# Side-chain replacements in a minibinder against a CheW-like protein

The target is a CheW-like domain-containing protein from Sphingomonas.

Target sequence: MSGGDGTLQTIVFGIGDELFALPIGVVREILDHGPAFRVPNAPDWLIGLCDVRGLSVPMVDFRICLGLPSVAVTPATRVLVVESDTGGERPLVIGLVVDRVLDVSTWSREAIEPLPDTGTAWHSRHVVSVLRRDGGFVGLLELDGVLAGMAQILAQSGAAPPVAAVS

Starting minibinder sequence: SLIKREIKASRKEAQAADRIIQGVFQEIKGMLKQFRKENGDDEEKTEKYKDELLAAFAPILIPAIFLKLQNNELVDILDKKQADDDNN

A model of the two together, with the target as the first chain:
């Protein structure tokens, strides 16, 4: 049977000049950015509501959640539909808007390196480790930690905090 | 403990918020479907009516979406507890 013996499979996506990865198992699907039910007077982080096979899915600006600049929609913009297992009656499904999706990559466990000590705000963006590949590295995200930090950041976003690290 | 009760309440709140979002969304879709039956498939008119419905429901939708996104019970509860303690 194909297995993940010593391997990790992720979706690699970009926001600005930075690359991130999520384990493929937490991503339910990837959608092109399309028409959404835009809610008037909504905070900047709420892009709208999307109908995904009858389910209303909030589309959240993941750039803002990661403390990065929000940019206008382009043909490369994608929505990562993720599923949060809350242990409740039904999973909570959320759409994360990102600037682009690059690929699905498979990594050896040896490619997973600890987060560097110097100069990065990735700790506040719930990057738990780095994945090294030719030409640079990719910040590995843990979805549960992202969602936990997202609620805190979104509660404060009415005052539009700067792109600096979470205070 | 008090923290465990707050965590259980926050989970219940997030699920209740999601039910509100789903119910309102179904109501809007039903109203749009009826509008099309009465006015034809005029895309411009339908888009205007959709915007009006979303504006009318925004005061319910926006807080419910925020509560659903606060699905992390620990962060939400600790923030509320800190505010309550500061006021006491």

Every structure and every verdict on binding here comes from a computed prediction, not a measurement.

Step 1. The binder receives p.Lys50Ile/p.Ile62Leu/p.Leu69Val in helix 2. Lys50 lies against target Phe37, Ile62 against target Val39, Ala42 and Pro43, and Leu69 against target Trp45, Val60, Ile94 and Leu154. Affinity is expected to stay about the same, so the starting design remains the baseline. Ile50 keeps Phe37, Leu62 loses Pro43, and the shorter Val69 reaches only Trp45 and Leu154, suggesting some latitude in hydrophobic shape.

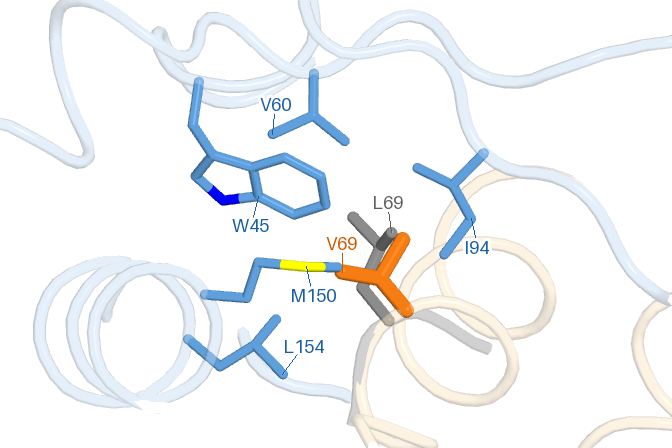
Binder p.Leu69Val is shown with the old side chain gray, the new one orange, and target Trp45, Val60, Ile94 and Leu154 blue. These views use one predicted model apiece and draw its polar contacts as dashes; a bond that most other predictions lack is treated as absent in the text.

Step 2. In helix 1, p.Ile28Val/p.Lys29Ala shortens Ile28, which has no stable target partner, and Lys29, which forms a salt bridge with target Asp51. The pair is expected to reduce affinity sharply and is dropped. No reliable complex emerges; losing the charge pair is a plausible cause, though neither replacement is tested alone.

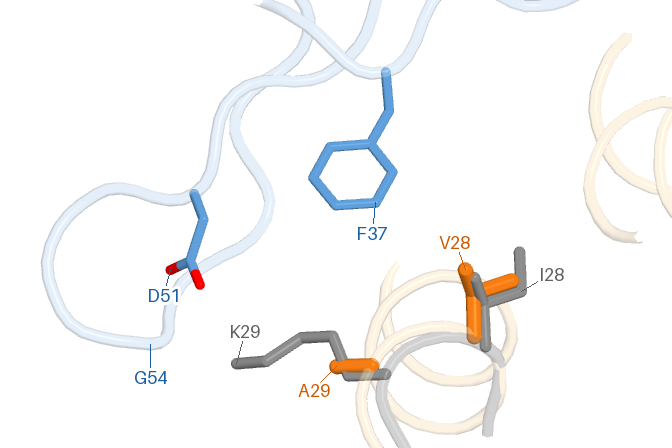
Binder p.Ile28Val/p.Lys29Ala is overlaid on the earlier pose beside target Phe37, Asp51 and Gly54.

Step 3. The replacement p.Gln15His alters a helix 1 glutamine that hydrogen-bonds to target Thr86 and the backbone of target Arg90. It is expected to enhance affinity and becomes the baseline. His15 keeps the backbone bond and rests against target Glu89 and Leu92. The ring's added packing may outweigh the loss of both the Thr86 bond and binder Arg19's salt bridge to Glu89.

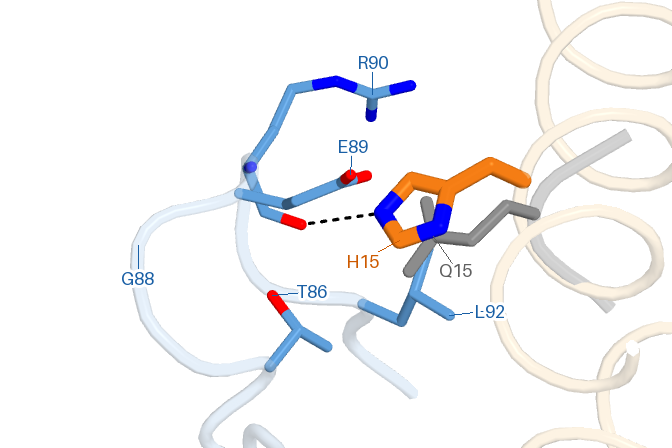
Binder p.Gln15His appears with target Thr86, Glu89, Arg90 and Leu92.

Step 4. Both helices change in p.Ala14Met/p.Phe25His/p.Ile62Glu. Ala14 grazes target Leu92, Phe25 sits among target Phe37, Leu49, Asp51 and Ser56, and Ile62 covers target Val39, Ala42 and Pro43. A large reduction in affinity is expected, and the baseline stands. The variant cannot be placed with confidence. Putting polar or charged groups on largely nonpolar surfaces is probably costly, but no single replacement can be blamed.

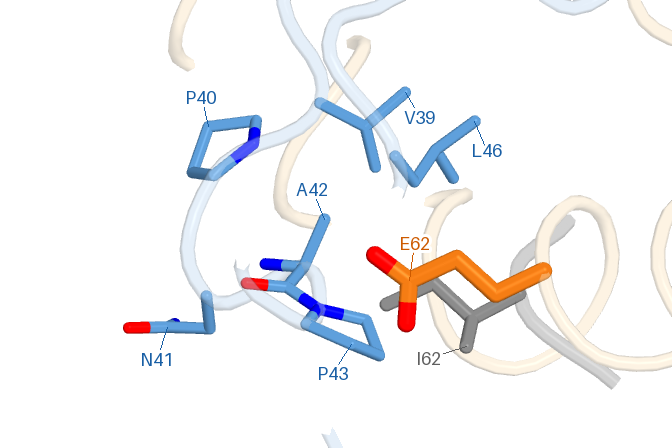
Binder p.Ile62Glu is overlaid on the earlier pose near target Val39, Ala42 and Pro43.

Step 5. With p.Asp18Asn/p.Ala56Gly/p.Pro59Trp, the main contact involved is helix 1's Asp18, which pairs with target Arg90 and touches target Leu92. In helix 2, Ala56 has no lasting contact and Pro59 only brushes target Ala164. This set is expected to reduce affinity greatly and is discarded. Its binding arrangement is uncertain. The neutralized charge, a helix-loosening glycine or the bulky tryptophan could each contribute.

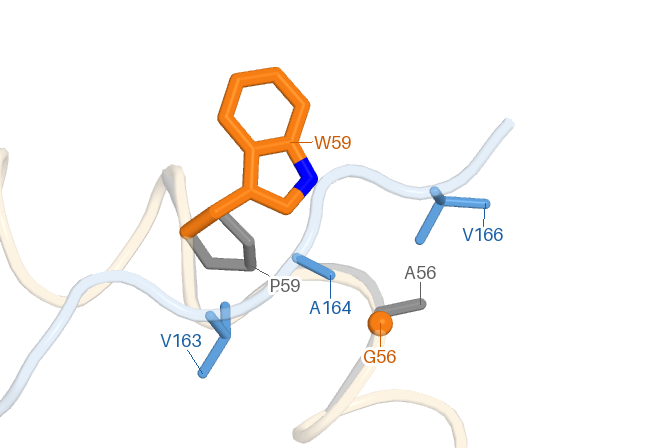
Binder p.Ala56Gly/p.Pro59Trp is superimposed on the earlier pose by target Val163, Ala164 and Val166.

Step 6. Next, p.Gln22Thr/p.Lys29Arg changes helix 1, where Gln22 touches target Ser56 and hydrogen-bonds to its backbone, while Lys29 pairs with target Asp51. Expected affinity falls steeply, so neither replacement is kept. There is no dependable structure to inspect. Since arginine preserves the charge, the likelier culprit is threonine, which is short, branches near the backbone and suits helices poorly.

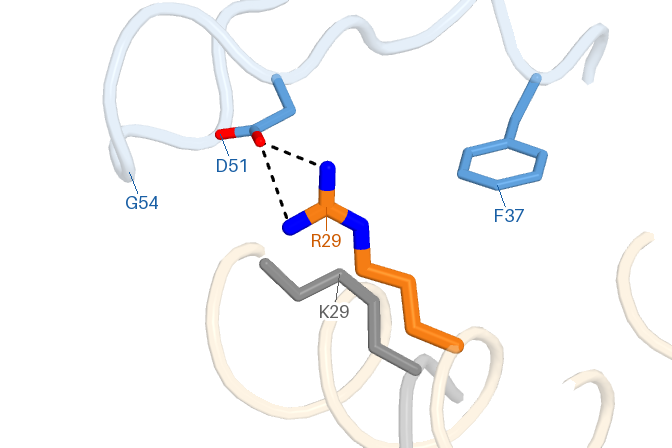
Binder p.Lys29Arg is drawn with target Phe37, Asp51 and Gly54.

Step 7. In helix 2, p.Ile65Leu reshapes a side chain nestled among target Trp45, Leu46, Leu49 and Pro58. It is expected to reduce affinity and is set aside. Leu65 keeps all those partners except Trp45, and the bridge from binder Asp18 to target Arg90 also disappears. Leucine and isoleucine are the same size, so branching appears to matter here.

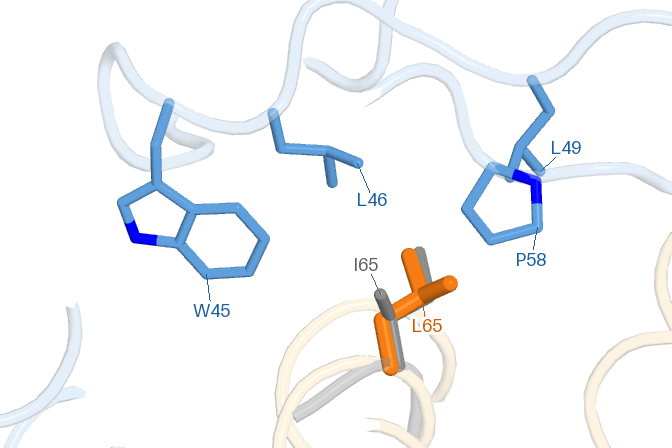
Binder p.Ile65Leu sits among target Trp45, Leu46, Leu49 and Pro58.

Step 8. The pair p.Gln22Asn/p.Ile65Leu repeats that replacement in the same hydrophobic patch and shortens the glutamine lying on target Ser56. Reduced affinity is again expected, leaving the baseline in place. Asn22 holds the backbone hydrogen bond but loses the packing, and Leu65 again misses target Trp45. The leucine alone could account for the decline.

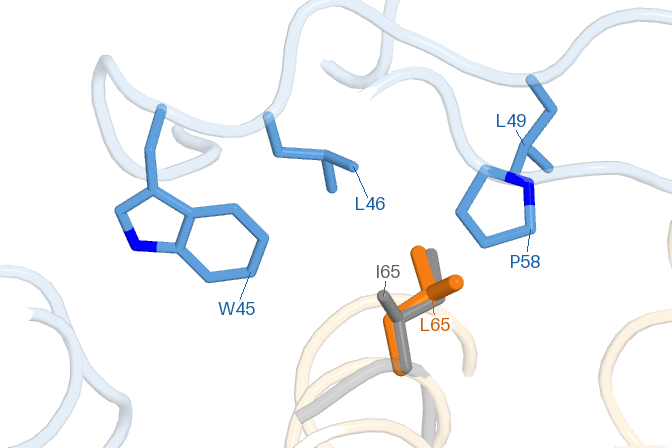
Binder p.Ile65Leu is viewed with target Trp45, Leu46, Leu49 and Pro58.

Step 9. On its own, p.Asp18Leu puts a hydrocarbon in place of the aspartate that bridges to target Arg90 and touches target Leu92. It is expected to reduce affinity severely and is not retained. No trustworthy pose is found. Together with step 5, this suggests that the position needs its negative charge.

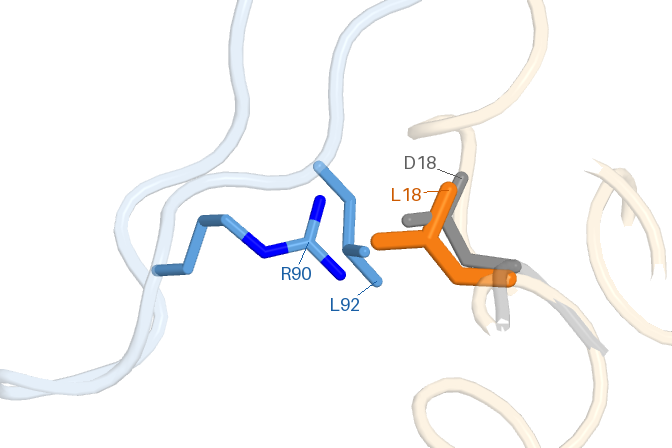
Binder p.Asp18Leu is laid onto the earlier pose next to target Arg90 and Leu92.

Step 10. Helix 2 takes p.Leu54Met/p.Asp76Ile/p.Asp79Lys. Leu54 contacts target Phe37 and Pro40, Asp76 sits near the like-charged target Asp144, and Asp79 has no consistent partner. The combination is expected to enhance affinity greatly, and all three enter the baseline. Flexible Met54 reaches target Phe37, Arg38, Val39 and Leu49, Ile76 meets target Leu147, and Lys79 skims target Asp85. Binder Leu32 also gains contact with Phe37. Relieved repulsion and broader nonpolar packing probably help, although their shares cannot be separated.

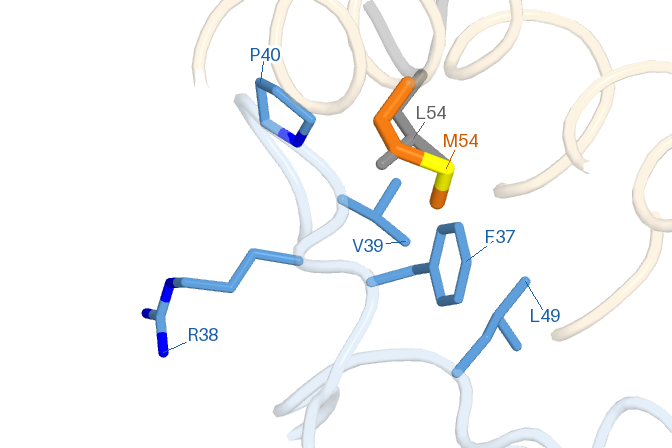
Binder p.Leu54Met is shown with target Phe37, Arg38, Val39, Pro40 and Leu49.

Step 11. Two basic residues change in p.Arg11Lys/p.Lys50Met. Arg11, in helix 1, leans on target Thr86, while Lys50 touches target Phe37 and now hydrogen-bonds to the backbone of target Ala36. A large drop in affinity is expected, so the baseline holds. Both new residues keep the packing, but Met50 lacks the hydrogen bond. Binder Ile76 loses target Leu147, while Met54 gains target Pro40. The losses may matter, but they hardly explain so large an effect, given that step 1 tolerates isoleucine at position 50.

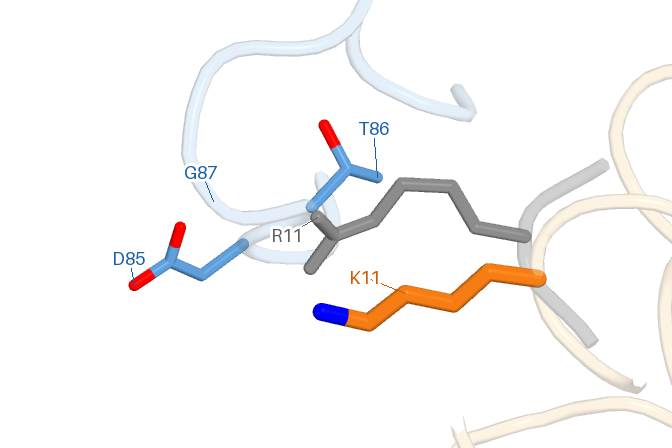
Binder p.Arg11Lys appears beside target Asp85, Thr86 and Gly87.

Step 12. In p.Arg11Tyr/p.Ala14Gly, the replaced residues are the arginine on target Thr86 and the alanine just reaching target Leu92. The variant is expected to reduce affinity and is passed over. Neither new residue holds a contact, and the binder shifts. Its His15 and Asp18 leave Leu92, Gln22 trades packing for extra hydrogen bonds, and Phe66 gains target Pro43. Losing arginine's reach or adding glycine's flexibility may unsettle this end of helix 1.

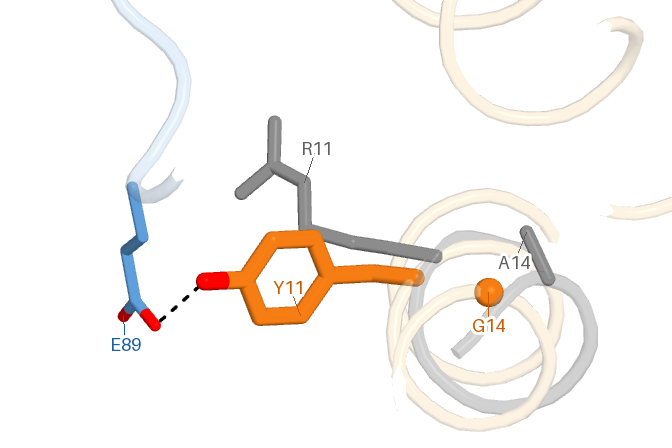
Binder p.Arg11Tyr/p.Ala14Gly is shown near target Glu89, with the old binder laid onto the new pose.

Step 13. Along helix 2, p.Phe66Ile/p.Glu73Val replaces a ring resting on target Leu154 and an acid lying against target Ala151. Enhanced affinity is expected, and both join the baseline. Ile66 contacts target Trp45 and Ser157, while Val73 fits among target Leu147, Ala148, Ala151 and Leu154. Binder Phe25, Lys29 and Leu69 gain contacts, as Arg11, His15 and Asp18 lose some packing. Valine plausibly suits this nonpolar target helix better than glutamate, though Ile66 may share the credit.

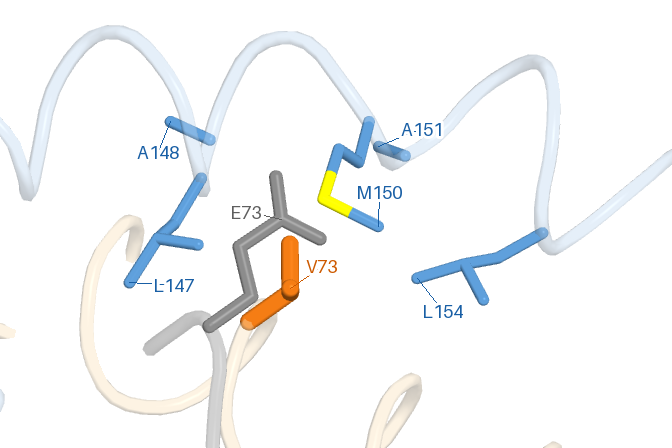
Binder p.Glu73Val is drawn with target Leu147, Ala148, Ala151 and Leu154.

Step 14. The replacement p.Ile62Gln introduces a neutral polar side chain where isoleucine touches target Val39 and Ala42. Expected affinity barely moves, and the baseline keeps isoleucine. Gln62 lies on target Ala42 and Pro43, so the site apparently accepts some polarity. The decline in step 4 therefore more likely reflects glutamate's charge or the accompanying replacements.

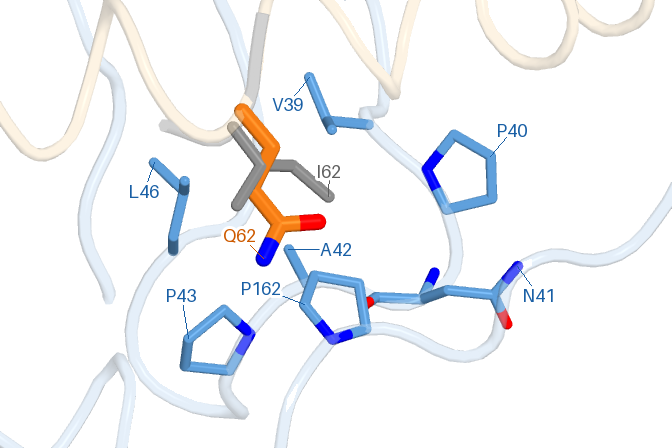
Binder p.Ile62Gln appears with target Val39, Ala42 and Pro43.

Step 15. The set p.Ile20Pro/p.Lys29Arg/p.Ala55Val spans both helices. Ile20 has no regular target contact, Lys29 engages target Asp51 and the Gly54 backbone, and Ala55 touches target Pro40. Affinity is expected to be essentially unchanged, and none is adopted. Arg29 and Val55 preserve those interactions, which points further toward Thr22 in step 6. Pro20 stays off the interface, and binder Phe25 loses target Leu49. The contacts do not explain why a helical proline is tolerated.

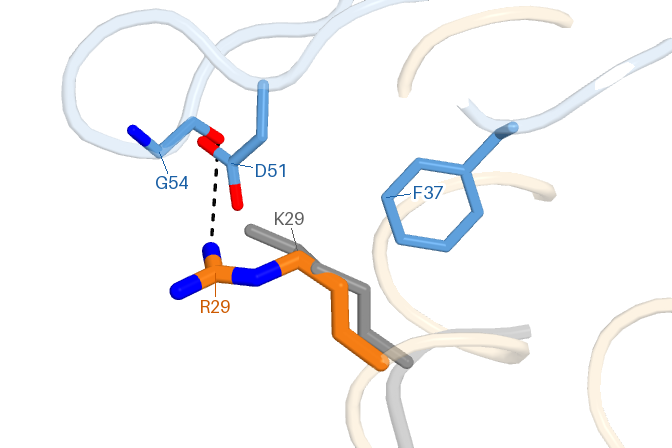
Binder p.Lys29Arg is seen beside target Phe37, Asp51 and Gly54.

The best design overall is the baseline from step 13, carrying p.Gln15His/p.Leu54Met/p.Phe66Ile/p.Glu73Val/p.Asp76Ile/p.Asp79Lys. Together these are expected to enhance affinity greatly over the start, and the interface is modelled with confidence.

Final sequence: SLIKREIKASRKEAHAADRIIQGVFQEIKGMLKQFRKENGDDEEKTEKYKDELMAAFAPILIPAIILKLQNNVLVIILKKKQADDDNN

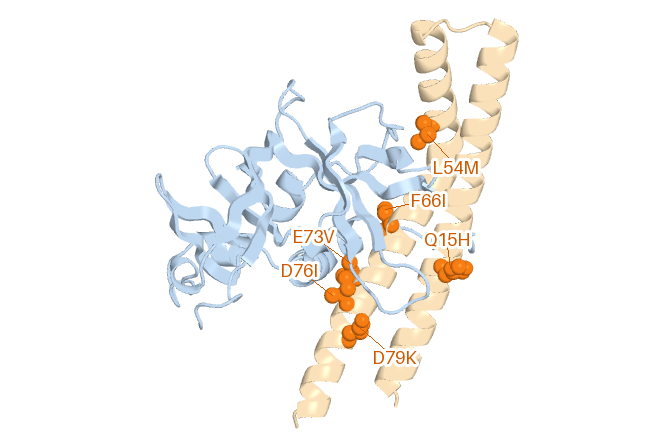
The whole final complex shows the target in pale blue and the binder in pale orange, with side chains that differ from the start as orange spheres.

On binder helix 1, the predictions favor an acid at position 18 for target Arg90, a positive side chain at 29 for target Asp51, and glutamine at 22 for target Ser56. They also prefer histidine to glutamine at 15. Keeping Arg11 and Phe25 looks prudent, although that evidence comes only from combined replacements.

On binder helix 2, they favor a long hydrophobic face: Met54 by target Phe37, Ile65 by target Leu46 and Leu49, Ile66 and Leu69 by target Trp45, and Val73 and Ile76 by target Leu147. Binder position 62 is more forgiving of uncharged substitutes. The predictions argue against neutralizing Asp18 or placing leucine at 65 and, less directly, against alanine at 29, threonine at 22 and acids at 62, 73 or 76.